Nanobody design against a DUF1508 domain-containing protein

A tryptophan, the only one in the target, sits on a strand at our site, which also takes in neighboring strands, part of a helix and some loop residues. The target is a DUF1508 domain-containing protein from Microbacteriaceae, possibly just one domain of it.

Here is the target sequence: MVTMTELFFLVDAGEGRWYVRHQLTDEPAGSILRTSRGYALMNTEKRPLGTYDTIADALRSLYATV

Here is the starting nanobody: QVQLQESGGGLVQAGGSLRLSCAASGSIDSIKATGWYRQAPGKEREFVAGITSFRRTNYADSVKGRFTISRDNDTVYLQMNSLKPEDTAVYYCAANELPFLPVADDVDYWGQGTQVTVSS

Co-folded model of the target and the binder:
Amino acid sequence: MVTMTELFFLVDAGEGRWYVRHQLTDEPAGSILRTSRGYALMNTEKRPLGTYDTIADALRSLYATV
Amino acid sequence: QVQLQESGGGLVQAGGSLRLSCAASGSIDSIKATGWYRQAPGKEREFVAGITSFRRTNYADSVKGRFTISRDNDTVYLQMNSLKPEDTAVYYCAANELPFLPVADDVDYWGQGTQVTVSS
Repeated sequence: MVTMTELFFLVDAGEGRWYVRHQLTDEPAGSILRTSRGYALMNTEKRPLGTYDTIADALRSLYATV
Repeated sequence: QVQLQESGGGLVQAGGSLRLSCAASGSIDSIKATGWYRQAPGKEREFVAGITSFRRTNYADSVKGRFTISRDNDTVYLQMNSLKPEDTAVYYCAANELPFLPVADDVDYWGQGTQVTVSS
């Protein structure tokens, strides 16, 4: 099983935005937006998955859905 | 612990090139991403480029097409071409135990910095 540290990486999209991609396939896995309340995580269908204090927490939550 | 040592900074004319190096030592098996940040006077430290243990690369928009990050074992390189005066900054090597370098607050290890000055 691929661990969280091996599953995803981030692509900087500028202006407090990042695309989340799968490390092995480079396929889309979601996105993250910095907001005044924290880091908002969305899946590939642009559905919100939550807002987190750190990007690492957002990725841990995304990992739990796969 | 991890120590990061930068080298290769200096003064260069606009349009010129420099290559920065970051040598990592210590407990480096846990590092999943290494890369570069920079800080110009009066500005916040900003992401420049990163490379993961799976060799996935990521660049800030302001440097795409001009800078190339690469890794050879324990050393990460930043090849900087077509340098502009706005690239003038202290460049810091950064390393993380997660496979990304999204913001400075999440970086696990910092180098001491190397000055890059681009004159017109």

Numbering runs sequentially along each chain, with no antibody scheme. All the structures and outcomes here come from computation, and no affinity has been measured. Each step edits the parent, the best design up to that point, and is compared with it. At the outset, the model cannot place the nanobody on the target with any confidence.

1. We begin in CDR2 with R56->D, and the design ranks lower. The edit reverses a charge, but neither version settles into a reliable pose, so we have no contacts to explain the difference. We keep the arginine.

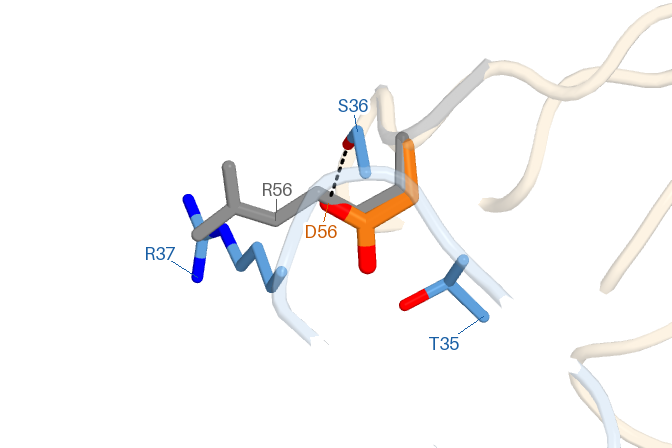
R56->D near the target's T35, S36 and R37, with the old binder laid onto the new pose; the old side chain is gray, the new one orange and target residues blue. Each close-up shows one of several predicted models, with close polar atoms joined by dashes; some don't hold up in repeat predictions, and the text doesn't count them.

2. Next is F100->W in CDR3, and predicted affinity rises. A defined complex now appears, with the new tryptophan against the target's L10 on a strand and I55, A56 and L59 on the helix. The larger ring plausibly covers this hydrophobic patch better than phenylalanine can. This design becomes the parent.

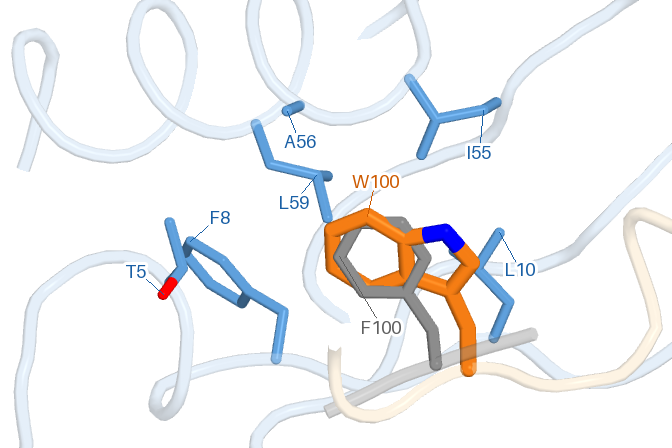
F100->W with the target's L10, I55, A56 and L59.

3. Three edits come together, N58->S in CDR2 and P99->S and P102->S in CDR3, and predicted affinity rises sharply. P99 only rests against the target's T5, whereas S99 pairs with it backbone to backbone, hydrogen bonds to the main chain of T5 and F8, and touches E6. Serine has the backbone NH that proline lacks, which may allow this pairing. S58 keeps a hydrogen bond to the target's D12 backbone but leaves V11. S102 lies against the target's W18, giving up the proline's D12 contact and backbone bond to W18. We cannot divide the credit, and all three are carried forward.

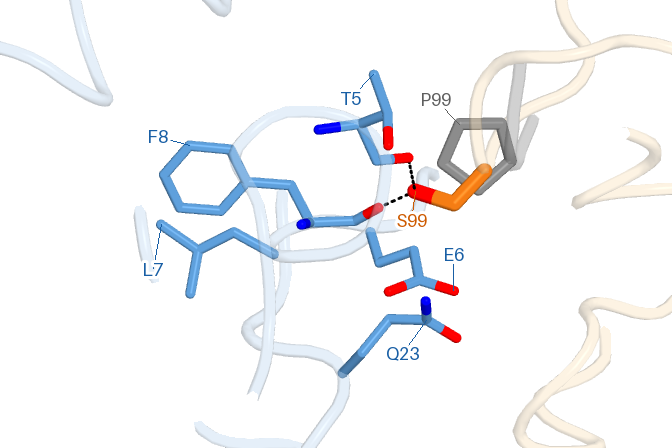
P99->S with the target's T5, E6 and F8.

4. L98->Y and D105->E, both in CDR3, are together predicted to be beneficial. Leucine reaches only the target's T5, while tyrosine adds M4 and a hydrogen bond to R60, suiting a spot that offers both a greasy surface and a polar partner. The binder's K32, in CDR1, also gains a salt bridge to the target's E6. Position 105 makes no lasting contact either way, so the tyrosine is the likelier cause, though it is not isolated here. Both edits join the parent.

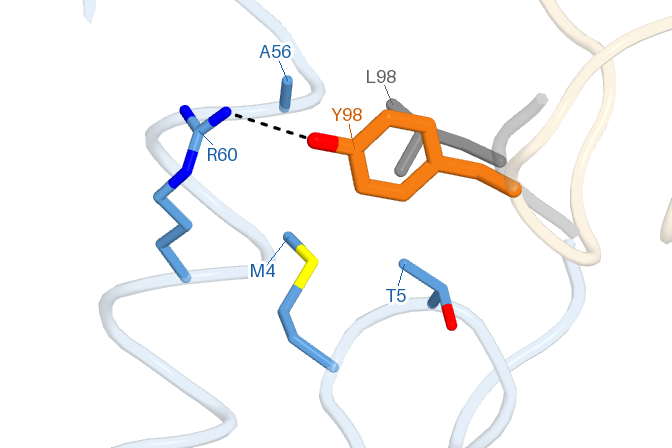
L98->Y with the target's M4, T5 and R60.

5. With S58->G, Y98->W and S102->H, predicted affinity falls steeply. The model no longer finds a dependable pose. Glycine loosens the backbone by the target's D12, tryptophan lacks the hydroxyl available to the target's R60, and histidine adds bulk beside its W18. Any of these could be responsible, and we keep none.

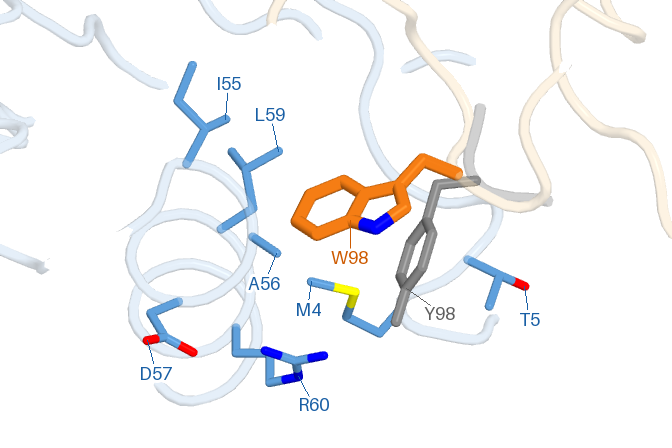
Y98->W laid onto the parent's pose, with the target's M4, T5 and R60.

6. The CDR2 pair S53->N and S58->K is expected to hurt badly. In the parent, S53 just grazes the target's Q23, and S58 bonds to the backbone of its D12. A lysine near an aspartate may sound attractive, but its long chain is a poor substitute for a short hydroxyl, and the asparagine could also be at fault. The placement turns uncertain, and both serines stay.

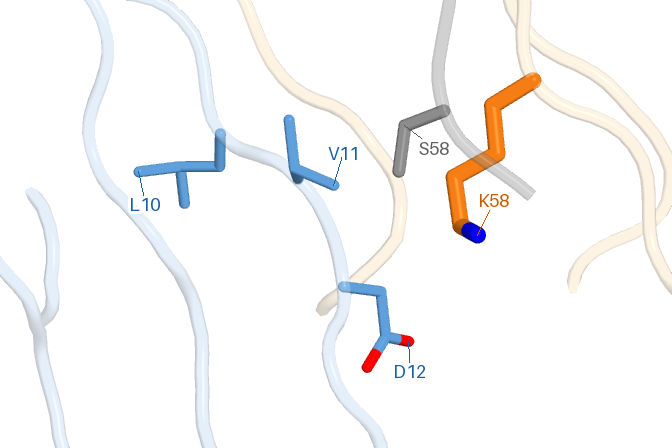
S58->K with the target's L10, V11 and D12.

7. Now we combine S58->N, E97->P and W100->Y, and the design ranks far lower. The restored N58 touches the target's V11 and D12 and keeps the backbone bond, while position 97 still only brushes the target's T5. Y100 holds the target's L10, I55 and L59 but misses F9 and A56, both of which the parent's tryptophan reaches. The binder's Y98 also lets go of M4 and R60, and its S102 leaves W18. The smaller ring or the stiff proline may unsettle CDR3 as a whole, and the parent stands.

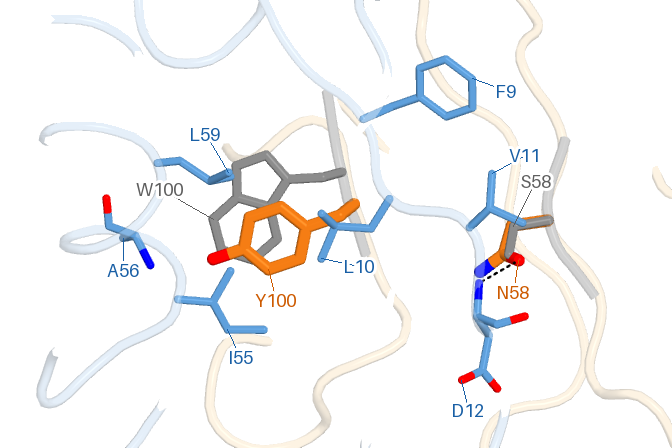
W100->Y and S58->N with the target's F9, L10, D12, I55, A56 and L59.

8. S99->A with S102->A is predicted to be neutral. A99 loses the serine's side-chain hydrogen bonds, yet keeps the backbone pairing with the target's T5 and the contact with E6. A102 still lies against the target's W18. So both hydroxyls look dispensable, and small size and backbone geometry probably matter more. With nothing gained, we retain the serines.

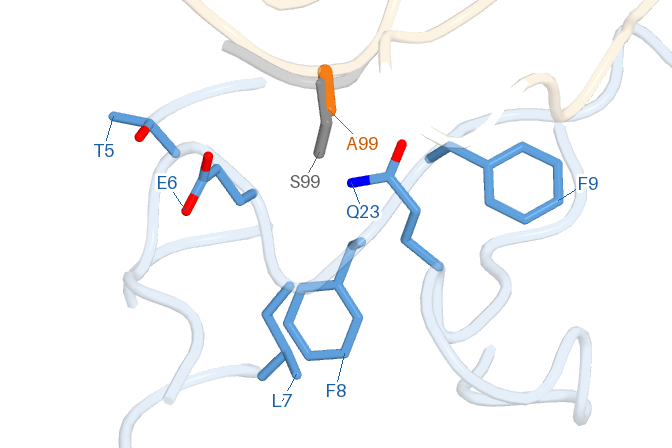
S99->A with the target's T5, E6 and F8.

9. When we make F54->S and S99->G, predicted affinity falls a long way. No trustworthy pose remains. Serine removes the CDR2 ring that covers the target's Q23 and L24, and glycine may leave the backbone opposite the target's T5 too flexible. We cannot separate the two effects, and both edits are dropped.

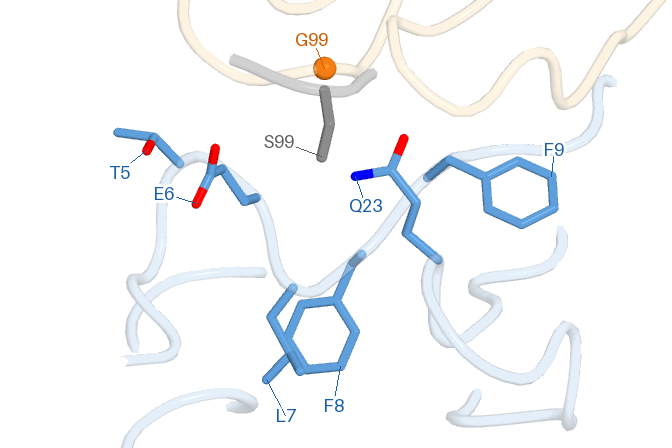
S99->G laid onto the parent's pose, with the target's T5, E6 and F8.

10. R56->T and V103->W are predicted to be strongly deleterious as a pair. The parent's R56 lies against the target's F9 and D26 and hydrogen bonds to the backbone of Q23 and L24, a span that threonine is probably too short for. V103 sits against the target's W18, where a second tryptophan may not fit. The complex becomes poorly defined, and we return to the parent.

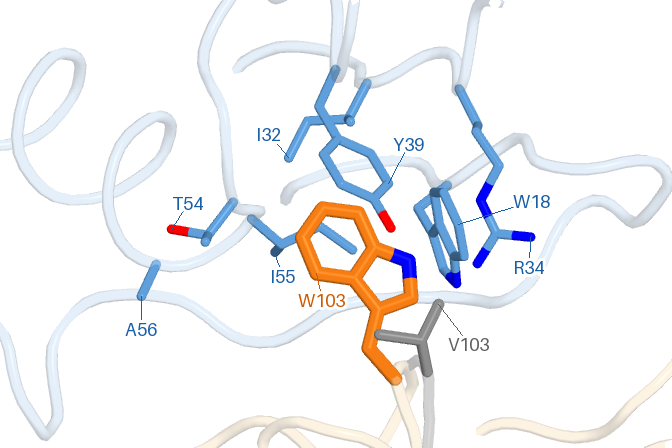
V103->W laid onto the parent's pose, with the target's W18, R34, Y39 and I55.

11. After T52->V and S53->R in CDR2, the design ranks much lower. T52 touches the target's F9 and hydrogen bonds to its Q23, and valine has nearly the same shape without the hydroxyl. Arginine, meanwhile, brings bulk and charge to a position that scarcely meets the target. Either could explain why the model loses confidence in the pose, and neither is kept.

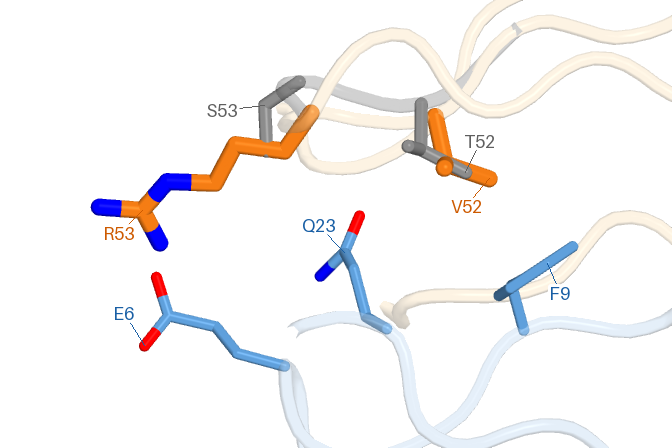
T52->V and S53->R laid onto the parent's pose, with the target's E6, F9 and Q23.

12. A single edit, S102->W, is expected to hurt greatly. Serine and alanine both sit against the target's W18, but with tryptophan here the model cannot settle on a binding mode. The likely reading is that there is too little room for a large ring, so S102 stays.

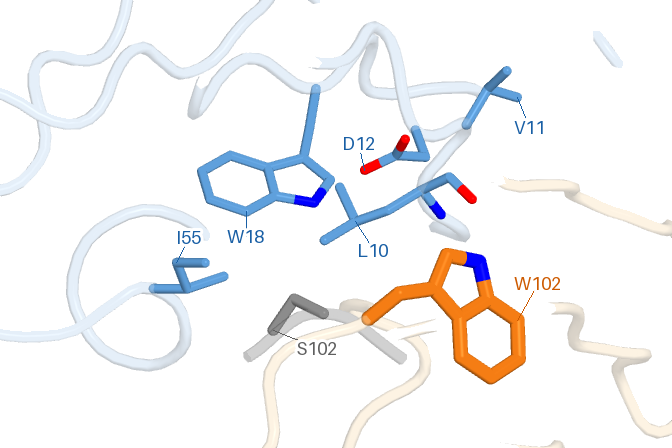
S102->W laid onto the parent's pose, with the target's L10, D12, W18 and I55.

13. For F54->Y with R56->Y, predicted affinity falls sharply. The first adds only a hydroxyl to the ring by the target's Q23 and L24. The second removes the guanidinium group, well suited to bonding with that loop's backbone near the acidic D26. The arginine is the more obvious suspect, but with no reliable pose and two edits, that remains a guess. The parent is unchanged.

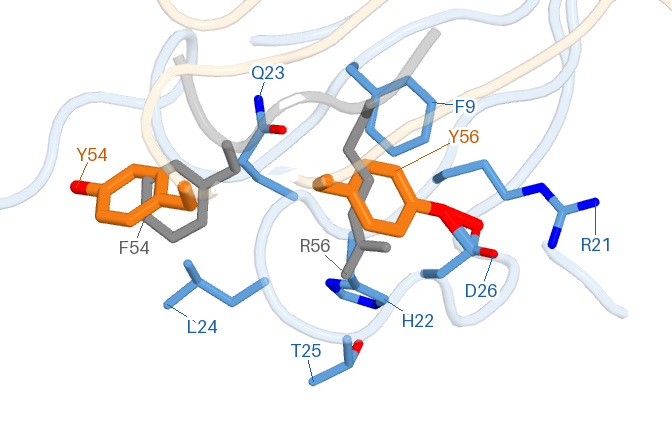
R56->Y and F54->Y with the target's F9, Q23, L24 and D26.

14. W100->L, on its own, is predicted to be highly deleterious. Leucine still meets the target's F9, L10 and L59, but no longer I55 or A56 on the helix. Nearby, the binder's F54 takes up contact with the target's E6, while its S99 leaves E6 and bonds to Q23, which evidently does not compensate. Hydrophobicity alone seems insufficient without the breadth of the indole, and we keep W100.

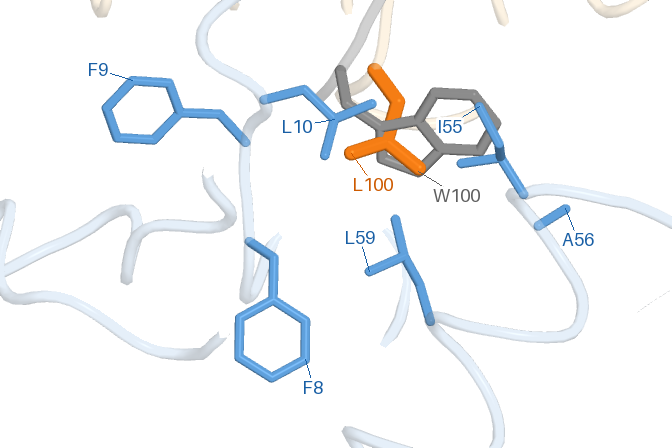
W100->L with the target's F9, L10, I55, A56 and L59.

15. Here we make T57->S in CDR2 with Y98->R and D106->L in CDR3, and the design ranks far lower. In the parent, T57 and D106 only skim the target's F9 and I55, respectively. Y98 has more to lose, and an arginine there would bring positive charge up to the target's R60. Repulsion is plausible but unproven, since the pose is now uncertain. All three edits are set aside.

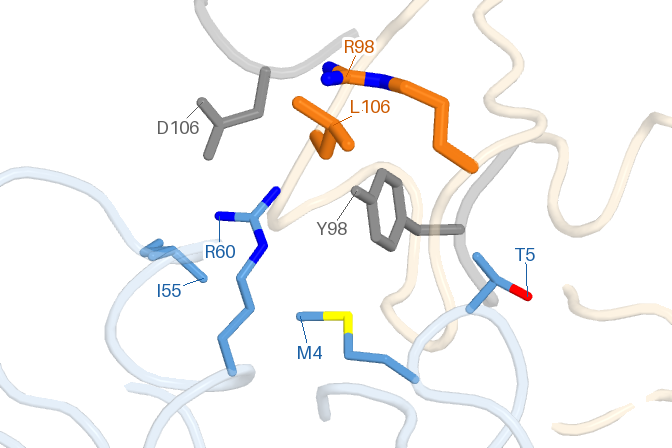
Y98->R and D106->L laid onto the parent's pose, with the target's M4, T5, I55 and R60.

16. With Y98->I alone, predicted affinity falls by a wide margin. Isoleucine keeps the target's T5 but loses M4 and the hydrogen bond to R60, much the same pattern as the original leucine. This supports the idea that tyrosine's reach and hydroxyl matter, and Y98 stays.

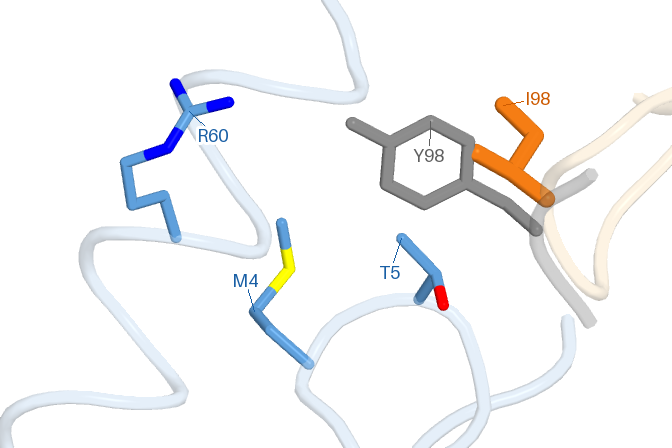
Y98->I with the target's M4, T5 and R60.

17. S102->R is expected to hurt severely. Arginine could in principle stack on the target's W18 or pair with its D12, yet the serine's contact gives way to an ill-defined complex. As with tryptophan, crowding is the simplest inference, and we keep the serine.

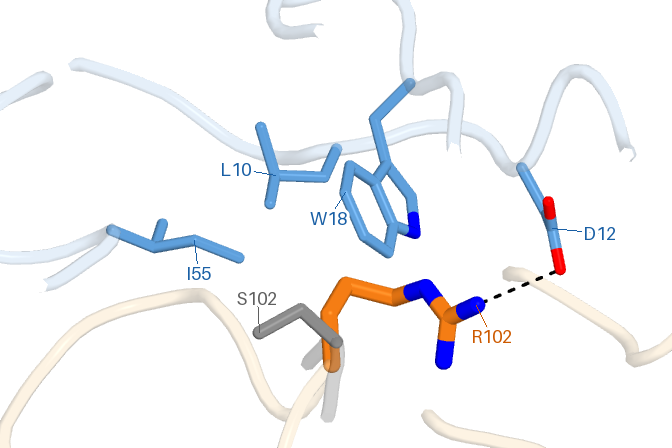
S102->R with the target's L10, D12, W18 and I55.

18. The combination of T52->S and Y59->R in CDR2 with V103->L in CDR3 ranks much lower. S52 loses the target's F9 and the hydrogen bond to Q23, which it now only grazes. R59 gives up the tyrosine's faint touch on the target's D12, and L103 comes away from W18. The binder's K32 salt bridge, its Y98 bond to R60 and its S102 contact with W18 also go. The interface seems to loosen broadly, with no single edit to blame, and the parent remains.

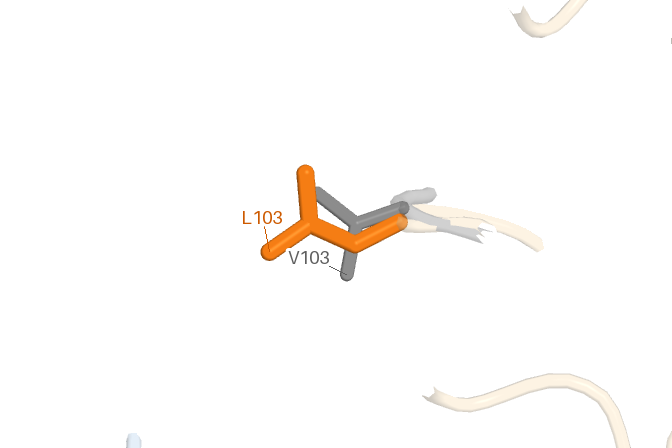
V103->L, with the old binder laid onto the new pose and no target residue close enough to draw.

The best design overall comes from step 4 and carries N58->S, L98->Y, P99->S, F100->W, P102->S and D105->E. It ranks far above the start, and its interface is predicted with confidence.

Here is its sequence: QVQLQESGGGLVQAGGSLRLSCAASGSIDSIKATGWYRQAPGKEREFVAGITSFRRTSYADSVKGRFTISRDNDTVYLQMNSLKPEDTAVYYCAANEYSWLSVAEDVDYWGQGTQVTVSS

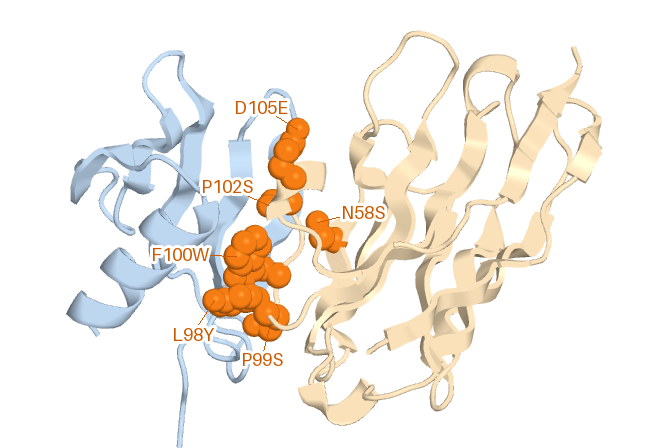
The final complex, with the target pale blue, the binder pale orange and side chains that differ from the start as orange spheres.

So what does this target want? In CDR3, the predictions favor tryptophan at 100, broad enough to span the target's F9, L10, I55, A56 and L59, and tyrosine at 98, reaching M4 and T5 while bonding to R60. They favor serine or alanine at 99, pairing with the target's T5 backbone, and at 102, which meets the target's W18 alongside the binder's V103.

Around that core, the favored design uses K32 against the target's E6, framework F47 and S58 at D12, T52 at F9 and Q23, and F54 and R56 along the loop from Q23 to D26. These preferences are less certain, since they are tested only in combination, or not at all, once a pose exists.

The predictions argue most directly against bulk at 102 and against trading the aromatics at 98 and 100 for aliphatic side chains. More tentatively, they discourage replacing R56, enlarging V103, or putting glycine at 58 or 99.